# Side-chain swaps in a nanobody against an AB hydrolase-1 domain-containing protein

The target is an AB hydrolase-1 domain-containing protein from Hypocreomycetidae.

Target sequence: MTKSRKSTVNVPHLGGIDAAYLMPEALDNSKPTLILIHGFMMSSEVYDKHYNSTFLKERVNLIGIDLLGHGETRTKNETFTYWDSAIMGLQVMEALGVKRSFVLGTSQGGWVAARMCLLAPDKVRVIR

Starting nanobody, numbered sequentially along the chain: EVQLVESGGGLVQAGGSLRLSCVASGIIYELFIMAWYRQPPGNERDWVATILGDLLLYADSVKGRFTVSRDNAKNTLYLQMNSLEPEDTATYYCWDYDRDIWGQGTLVTVSS

In silico complex, binder last:
């Protein structure tokens, strides 16, 4: 059985979420952080080109997060909204020690990214 | 297919300024991650600056002197170069990350 490339961190929202993420390199505090949010029916692997890019890795920290109901993220709660995924994203930031981040979301991931910014405008800057 | 065309290069005195443009033409699917590189005569191509949405990144050698920006309505990437030094002499290229395409380059010569 092939081991997952993803790491998991437990965060408290919804009584506990095992949030799965891809982080190709350890965080470097001298670089800005870019969180990548996938769209509907996808997972953090959609950004594999970015995780494998030497150009990007040299210049930014990369973190792709599996949203609630997607990929390897797990919770016992079966009812959630994009707001819940946004809260989870912010709690992942705290658990990983990420104080501020740019957030990129495609399609429905953009809705999560926008909600993260609305909830924590001092911590999150949404990019397209 | 997309083509990138740089312009605005020329001869300038040390301490001067130039603004380079990179116009994207053809069928355009939004140009999100783009960069400026430069190749000094007889040397390798060096990274200068990157624009990634609102995130701007610069090589240490140009920080404070160069500014990258973008006008999405015109599909144009800019490089404003101030306080130019002879060491900035190079052919400047723009590059689209997603398509891995380069422009033809524009020559900047900075005289002492």
């Amino acid at each position: 059985m092939t081991k997952s490339r993803k790491s998991t961190v437990n965060v408290p929202h919804l009584g506990g979420i095992d949030a799965a993420y891809l982080m190709p390199e350890a965080l470097d505090n001298s670089k800005p952080t870019l969180i990548l949010i996938h769209g509907f029916m996808m997972s953090s692997e959609v950004y594999d080109k970015h995780y494998n890019s030497t150009f990007l890795k040299e210049r930014v920290n990369l973190i792709g997060i599996d949203l609630l109901g997607h990929g390897e993220t797990r919770t016992k709660n079966e009812t959630f909204t994009y707001w819940d995924s946004a809260i989870m994203g912010l709690q992942v930031m705290e658990a990983l020690g990420v104080k501020r981040s740019f957030v990129l979301g495609t399609s429905q991931g953009g809705w999560v990214a926008a909600r993260m910014c609305l909830l924590a405008p001092d911590k999150v800057r949404v990019i397209r | 297919e997309v083509q990138l065309v740089e312009s605005g290069g020329g001869l300038v005195q040390a301490g001067g300024s130039l603004r380079l443009s990179c116009v994207a033409s053809g069928i355009i699917y939004e140009l999100f991650i783009m960069a400026w590189y430069r190749q000094p005569p007889g040397n390798e191509r060096d990274w200068v600056a990157t624009i990634l949405g609102d995130l701007l990144l610069y090589a240490d050698s140009v920080k404070g002197r160069f500014t990258v920006s973008r006008d999405n309505a015109k599909n144009t990437l800019y490089l404003q170069m101030n306080s130019l030094e002879p060491e900035d002499t190079a052919t400047y290229y723009c590059w689209d990350y997603d398509r891995d395409i380069w422009g033809q380059g524009t020559l900047v010569t900075v005289s002492s």

All structures and binding effects here are computed predictions, not experimental measurements.

## 1. Y97G

The first candidate removes the side chain of Y97, in the nanobody's CDR3, which lies against target K49, S53, F55 and L56. Predicted binding is much weaker, and the starting design remains the baseline. The model cannot place the variant reliably, probably because glycine leaves nothing to cover F55 and L56.

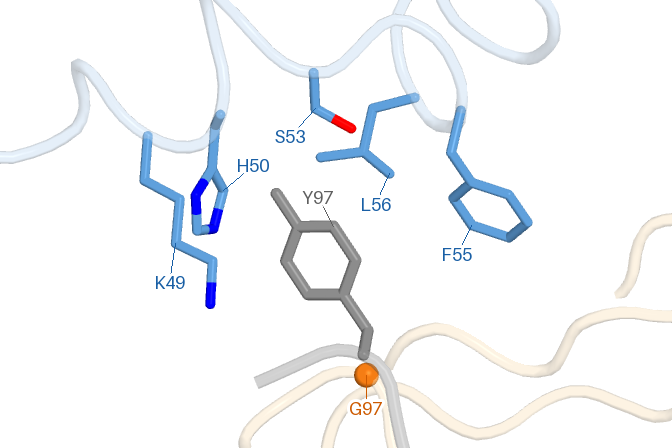
Y97G laid onto the earlier pose near target K49, S53, F55 and L56, with the old side chain gray, the new residue orange and the target blue. Here and below, any dashes link polar atoms that lie close in one sampled model; some don't hold up in repeat predictions, and the text doesn't count them.

## 2. L55K

In CDR2, L55 touches target F102, a strand residue. Swapping it for lysine is computed to be strongly unfavorable and is not kept. No dependable pose emerges. Lysine is long enough to reach, but its charge is presumably costly to bury beside a phenyl ring.

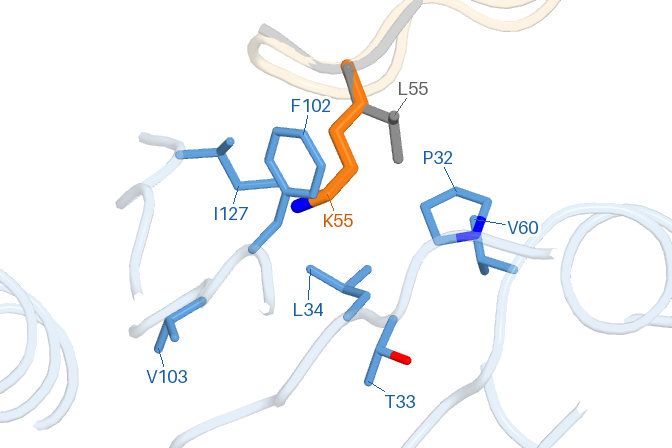
L55K laid onto the earlier pose, with target L34, V60 and F102.

## 3. T50R

This swap puts arginine in place of CDR2's T50, which sits against target F55. The candidate is far less likely to bind, by the model, and the baseline stands. Its position on the target becomes uncertain. Arginine may be too large for this spot, and it would bring a positive charge near target R59.

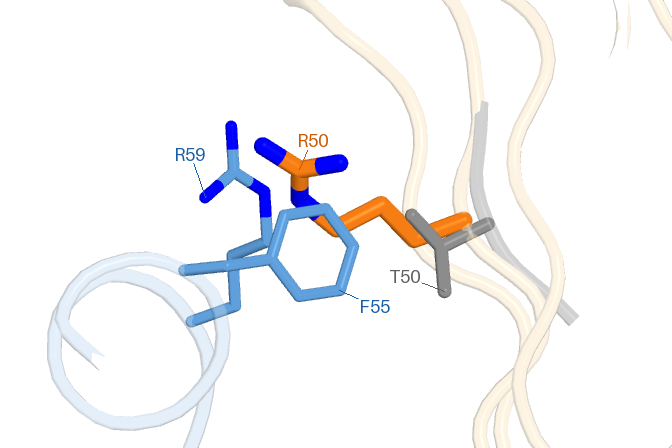
T50R laid onto the earlier pose beside target F55 and R59.

## 4. Y97T

Threonine now replaces the tyrosine that spans target K49, S53, F55 and L56. The swap is predicted to be severely damaging and is dropped. As with glycine, the model finds no convincing arrangement, which suggests that a hydroxyl on a short side chain cannot do the work of a ring.

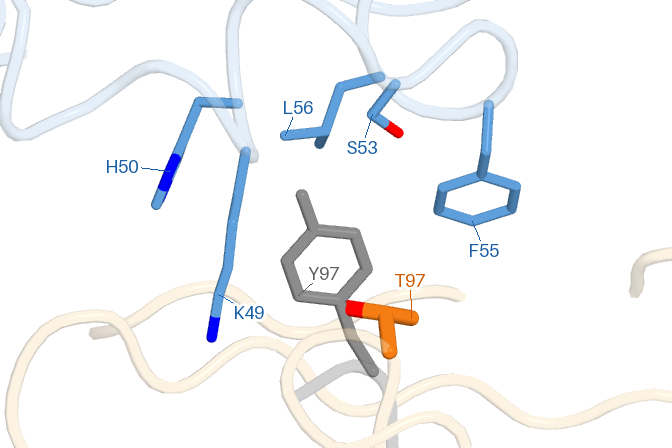
Y97T with target K49, S53, F55 and L56.

## 5. Y97H

The same tyrosine, with its contacts to target K49, S53, F55 and L56, becomes histidine. This candidate outperforms the starting design in silico and becomes the baseline.

H97 still covers F55 and L56 and now hydrogen-bonds to S53. Nanobody I33 gains contact with target L56, and framework W47 with target F55, although nanobody D98 loses its salt bridge to target K49. A flat ring seems to be what this position needs, and imidazole adds a polar nitrogen within reach of the serine.

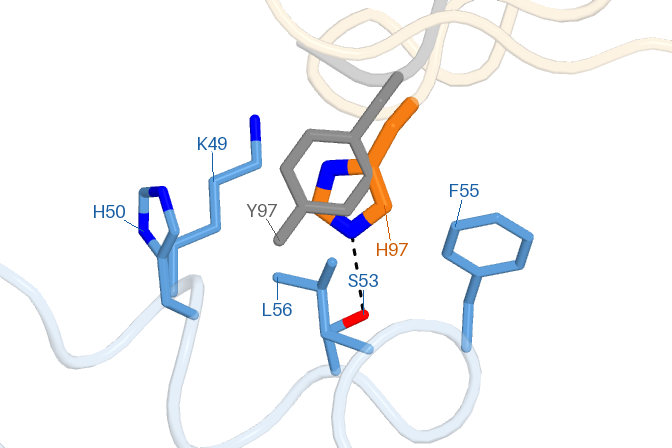
Y97H among target K49, S53, F55 and L56.

## 6. L31I

L31, in CDR1, has no consistent partner on the target. With isoleucine there, predicted binding is stronger, so the swap is carried forward alongside Y97H.

I31 reaches target Y47, on a helix, and the strand residues L104 and T106. Nanobody D98 also gains a hydrogen bond to target H50. Since the two isomers are alike in size and hydrophobicity, the gain probably comes from shape, with branching nearer the backbone presenting the side chain to this patch.

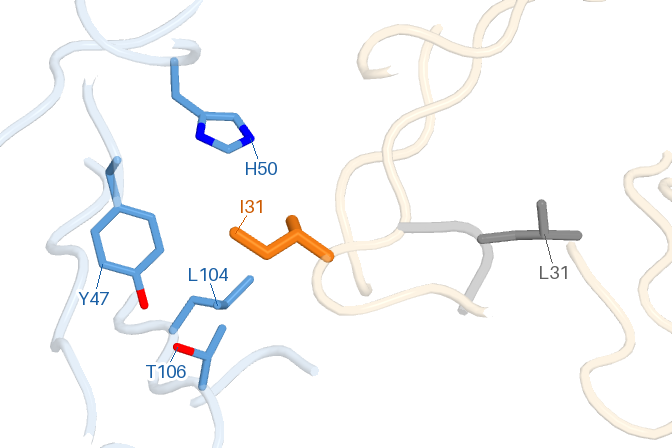
L31I with target Y47, L104 and T106, the old binder laid onto the new pose.

## 7. L55M

Methionine replaces the nanobody leucine that rests on target F102. The swap is predicted to be tolerated, with no real gain, and the baseline keeps leucine. M55 retains F102 and extends to target L34 and V60. Set beside lysine, this suggests that the site accepts a flexible chain provided it is nonpolar, though touching more residues brings no automatic benefit.

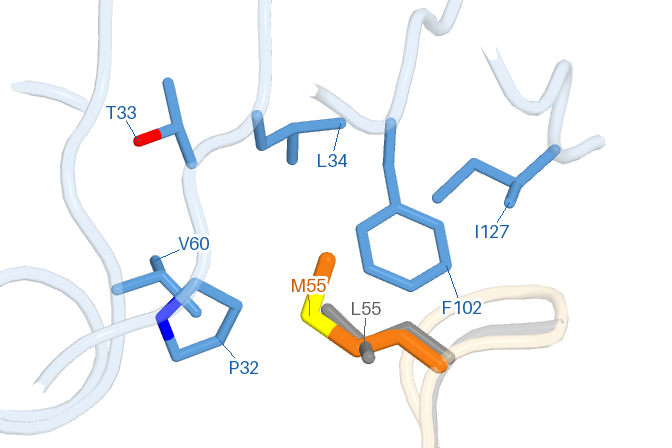
L55M near target L34, V60 and F102.

## 8. T50I

Here T50, the nanobody threonine against target F55, becomes isoleucine. The candidate underperforms badly in silico and is set aside.

I50 touches both F55 and R59 of the target, but nanobody W47 loses F55 and the D98 hydrogen bond to target H50 disappears. Both replacements tried here are larger than threonine and lack its hydroxyl, so either crowding or the missing polar group could be responsible.

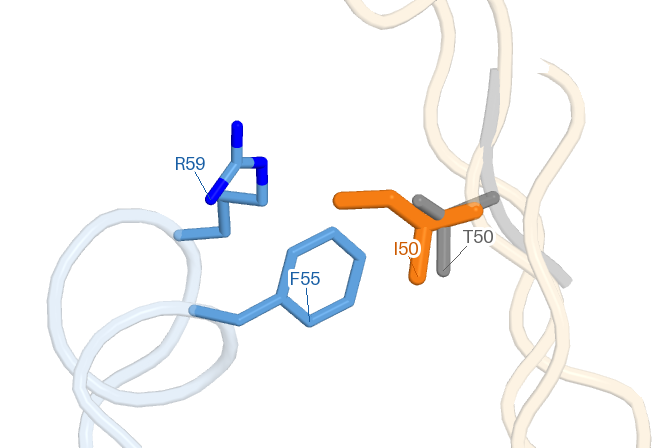
T50I beside target F55 and R59.

## 9. I31T

This candidate puts threonine at I31, which contacts target Y47, L104 and T106. Predicted binding is weaker, and isoleucine stays.

T31 leaves that patch and only grazes target R128. Target I127 trades its contact with nanobody D54 for one with L52, and the bond from nanobody D98 to target H50 is lost. Threonine shares isoleucine's branching but is shorter and more polar, so branching alone appears insufficient.

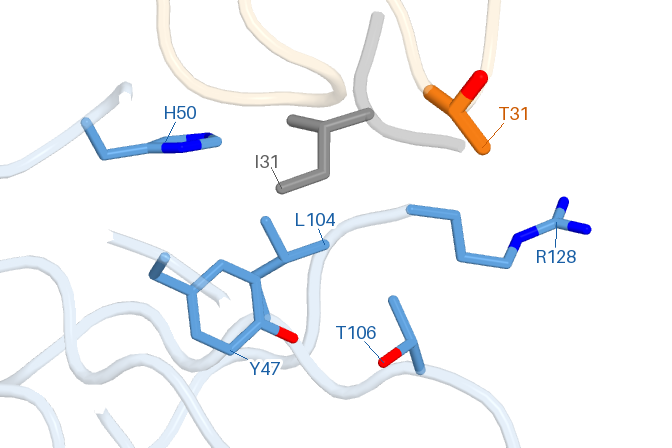
I31T with target Y47, L104, T106 and R128.

## 10. W95F

W95, in CDR3, is one of several nanobody side chains surrounding target F55. Reducing it to phenylalanine is computed to be highly unfavorable, leaving the baseline unchanged. The model no longer settles on a complex. Aromatic character is evidently not enough, and the full breadth of the indole may be needed to enclose F55.

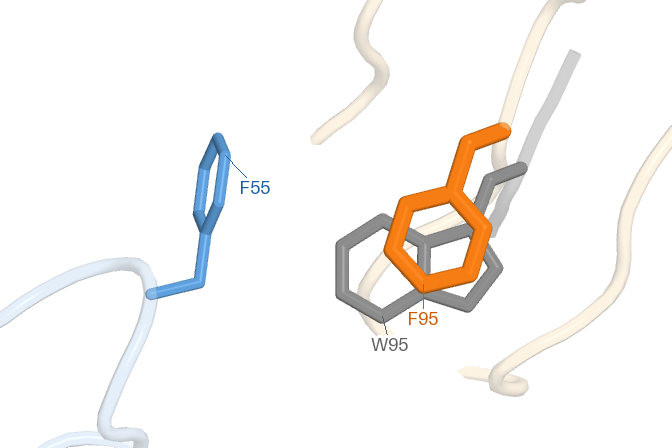
W95F next to target F55.

## 11. I31W

Tryptophan takes the place of I31 and its contacts with target Y47, L104 and T106. By the model, this candidate is less likely to bind, and it is not adopted.

W31 makes no lasting contact. Neighboring F32 touches target R128, while nanobody D98 again loses its hydrogen bond to target H50. Of the residues tried at 31, only isoleucine engages the patch, which points to a specific fit that extra hydrophobic bulk cannot supply.

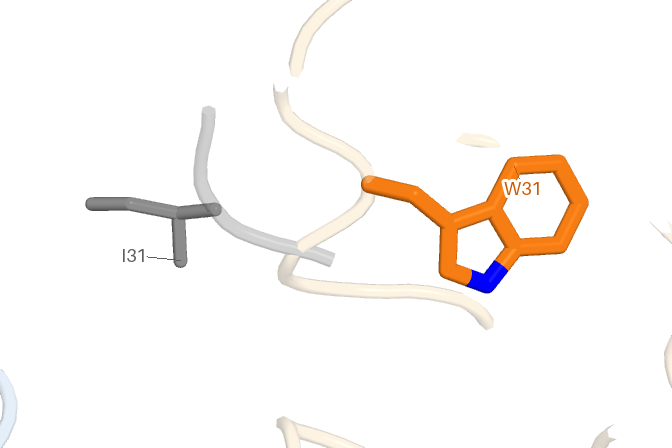
I31W, with the old binder laid onto the new pose and no target residue close enough to draw.

## 12. W95L

Leucine is substituted for the CDR3 tryptophan bordering target F55. Predicted binding becomes far weaker, so W95 remains. Once more there is no trustworthy pose. With both an aromatic and an aliphatic replacement faring poorly, the likeliest explanation is that smaller side chains leave a gap, whether against F55 or within the nanobody itself.

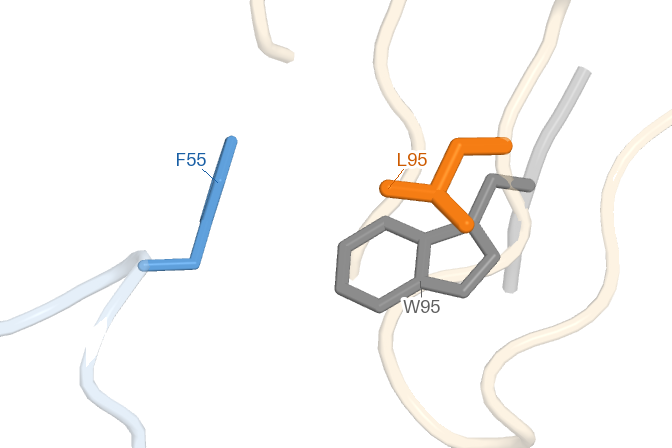
W95L next to target F55.

## 13. D98Y

D98, in CDR3, hydrogen-bonds to target H50 and makes a backbone hydrogen bond to target K49. Changing it to tyrosine is predicted to be very damaging, and the baseline keeps aspartate.

The backbone bond survives, but the one to H50 does not. Farther off, nanobody I31 loses target Y47 and T106, and nanobody D54 loses target I127. A short carboxylate probably suits the lysine and histidine here, whereas a bulky ring may shift the whole binder.

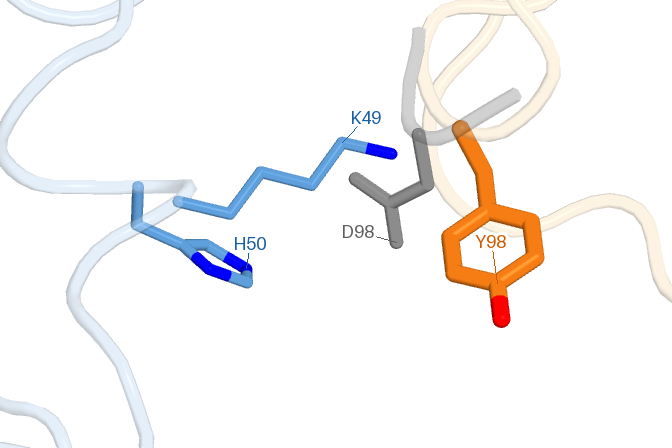
D98Y with target K49 and H50.

## 14. L52I

In CDR2, L52 contacts the target strand residue L34. Its swap to isoleucine is computed to be favorable and joins Y97H and L31I in the baseline.

I52 lies against target L56 instead, joining nanobody I33 and H97 around that helix residue, while I31 gives up target T106. The changed branching may close the packing around L56 more snugly, although the contacts alone do not establish why this trade helps.

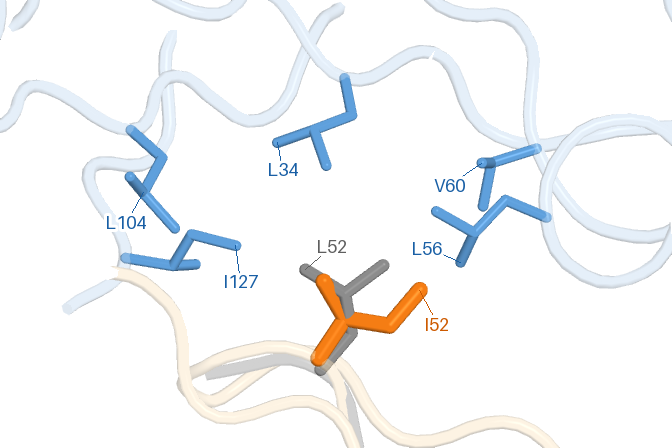
L52I with target L34, L56 and V60.

## 15. I52Y

The newly installed I52, in contact with target L56, becomes tyrosine. This candidate falls far behind the baseline in silico and is discarded.

Y52 leaves L56, touches target L34 and I127, and hydrogen-bonds to target H50. Nanobody D54 moves from target I127 into a salt bridge with R125, and nanobody L55 reaches target V60. Meanwhile, I31 loses target Y47 and D98 loses its packing with target K49. The large ring seems to rearrange the interface in a way that the new polar bonds cannot repay.

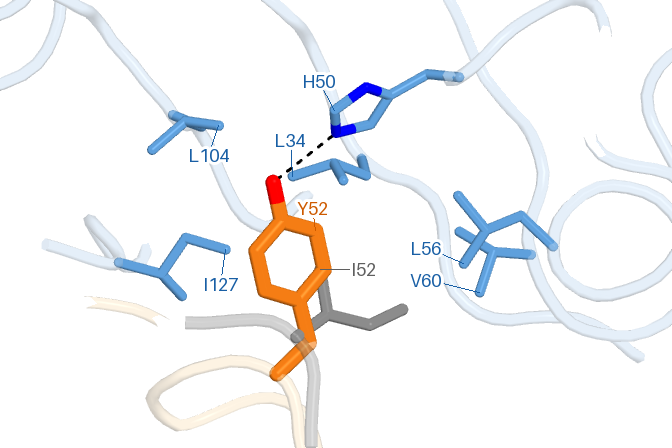
I52Y with target L34, H50, L56 and I127.

## 16. D54E

D54, in CDR2, rests against I127 near the end of the target chain. Lengthening it to glutamate leaves predicted binding essentially unchanged, so aspartate is retained. E54 keeps I127, nanobody I31 regains target T106, and nanobody R70 hydrogen-bonds to the backbone of target R128. These additions may count for little because they lie toward the edge of the site.

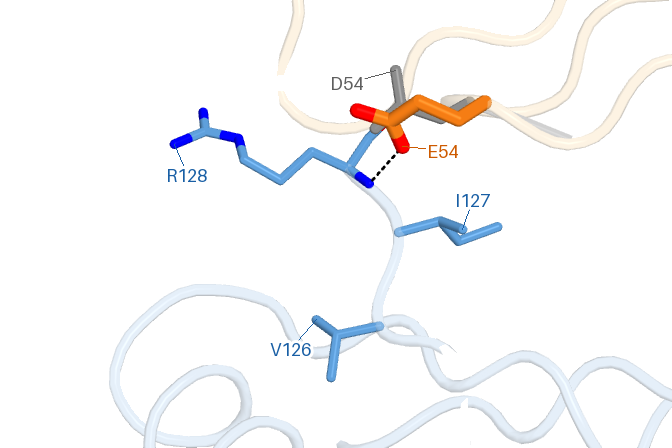
D54E near target V126, I127 and R128.

## 17. I33F

This swap puts phenylalanine at I33, the CDR1 residue touching target L56. The candidate is much less likely to bind, by the model, and I33 stays. Its placement on the target is unresolved. With nanobody I52 and H97 also gathered around L56, there is probably no room for a phenyl ring.

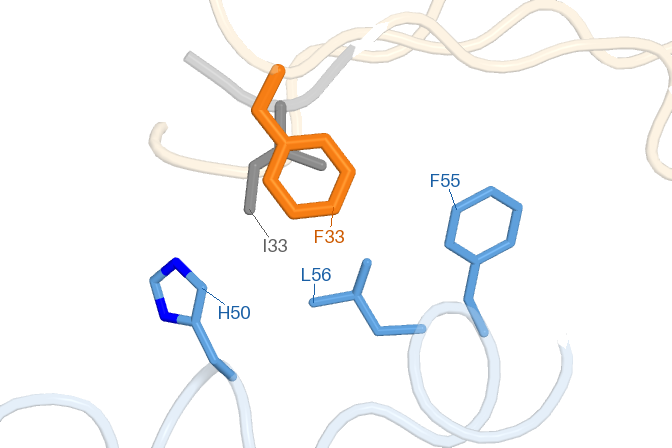
I33F with target H50, F55 and L56.

## 18. D54G

Glycine strips away the side chain of nanobody D54, which touches target I127. The swap is computed to be about neutral and is not carried forward. G54 only brushes target R125, I127 and R128, and nanobody D98 loses its packing with target K49. Since lengthening and removing the side chain both change little, it probably contributes little to the interface.

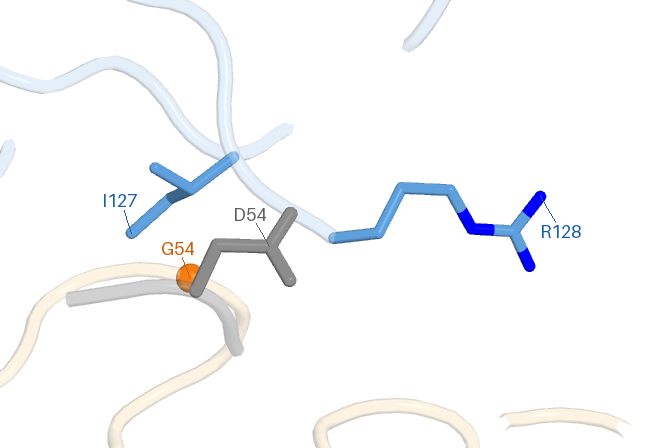
D54G near target I127 and R128.

## What this target wants from a binder

The best design carries L31I, L52I and Y97H. Its predicted binding is much stronger than that of the starting nanobody, and its interface is modelled with confidence.

Final sequence: EVQLVESGGGLVQAGGSLRLSCVASGIIYEIFIMAWYRQPPGNERDWVATIIGDLLLYADSVKGRFTVSRDNAKNTLYLQMNSLEPEDTATYYCWDHDRDIWGQGTLVTVSS

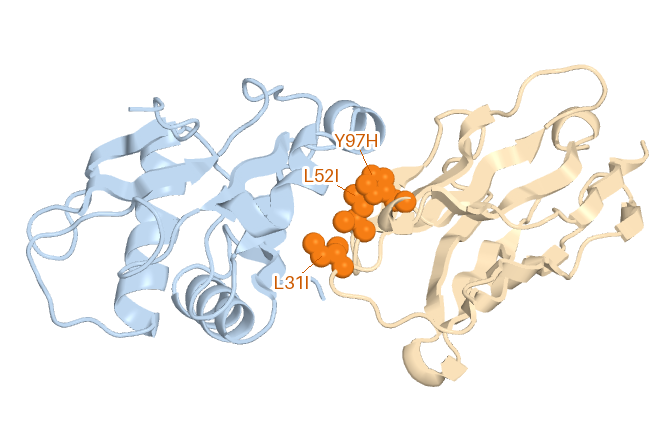
The final complex, with the target pale blue, the binder pale orange and the side chains that differ from the start as orange spheres.

The predictions favor a close-fitting, largely hydrophobic surface around the target's helical F55 and L56. Nanobody A35, Y37, W47, T50, W95 and H97 surround F55, while I33, I52 and H97 cover L56. Among the residues tried, position 95 needs tryptophan, 50 needs the small threonine, and 33 and 52 do best with isoleucine. Position 97 calls for a ring, preferably histidine, which also hydrogen-bonds to target S53.

Around this core, the model favors isoleucine at 31 against target Y47 and L104, leucine or methionine at 55 against target F102, and aspartate at 98 beside target K49 and H50. Nanobody L57 contacts target P32 and R59 but is untested, and position 54 is permissive.

The predictions argue against shrinking 95, removing the ring at 97, putting positive charge at 50 or 55, enlarging 50, or placing large aromatic rings at 31, 33, 52 or 98. Additional contacts are a poor guide on their own, and the favored swaps are modest changes of shape or polarity that preserve the fit around F55 and L56.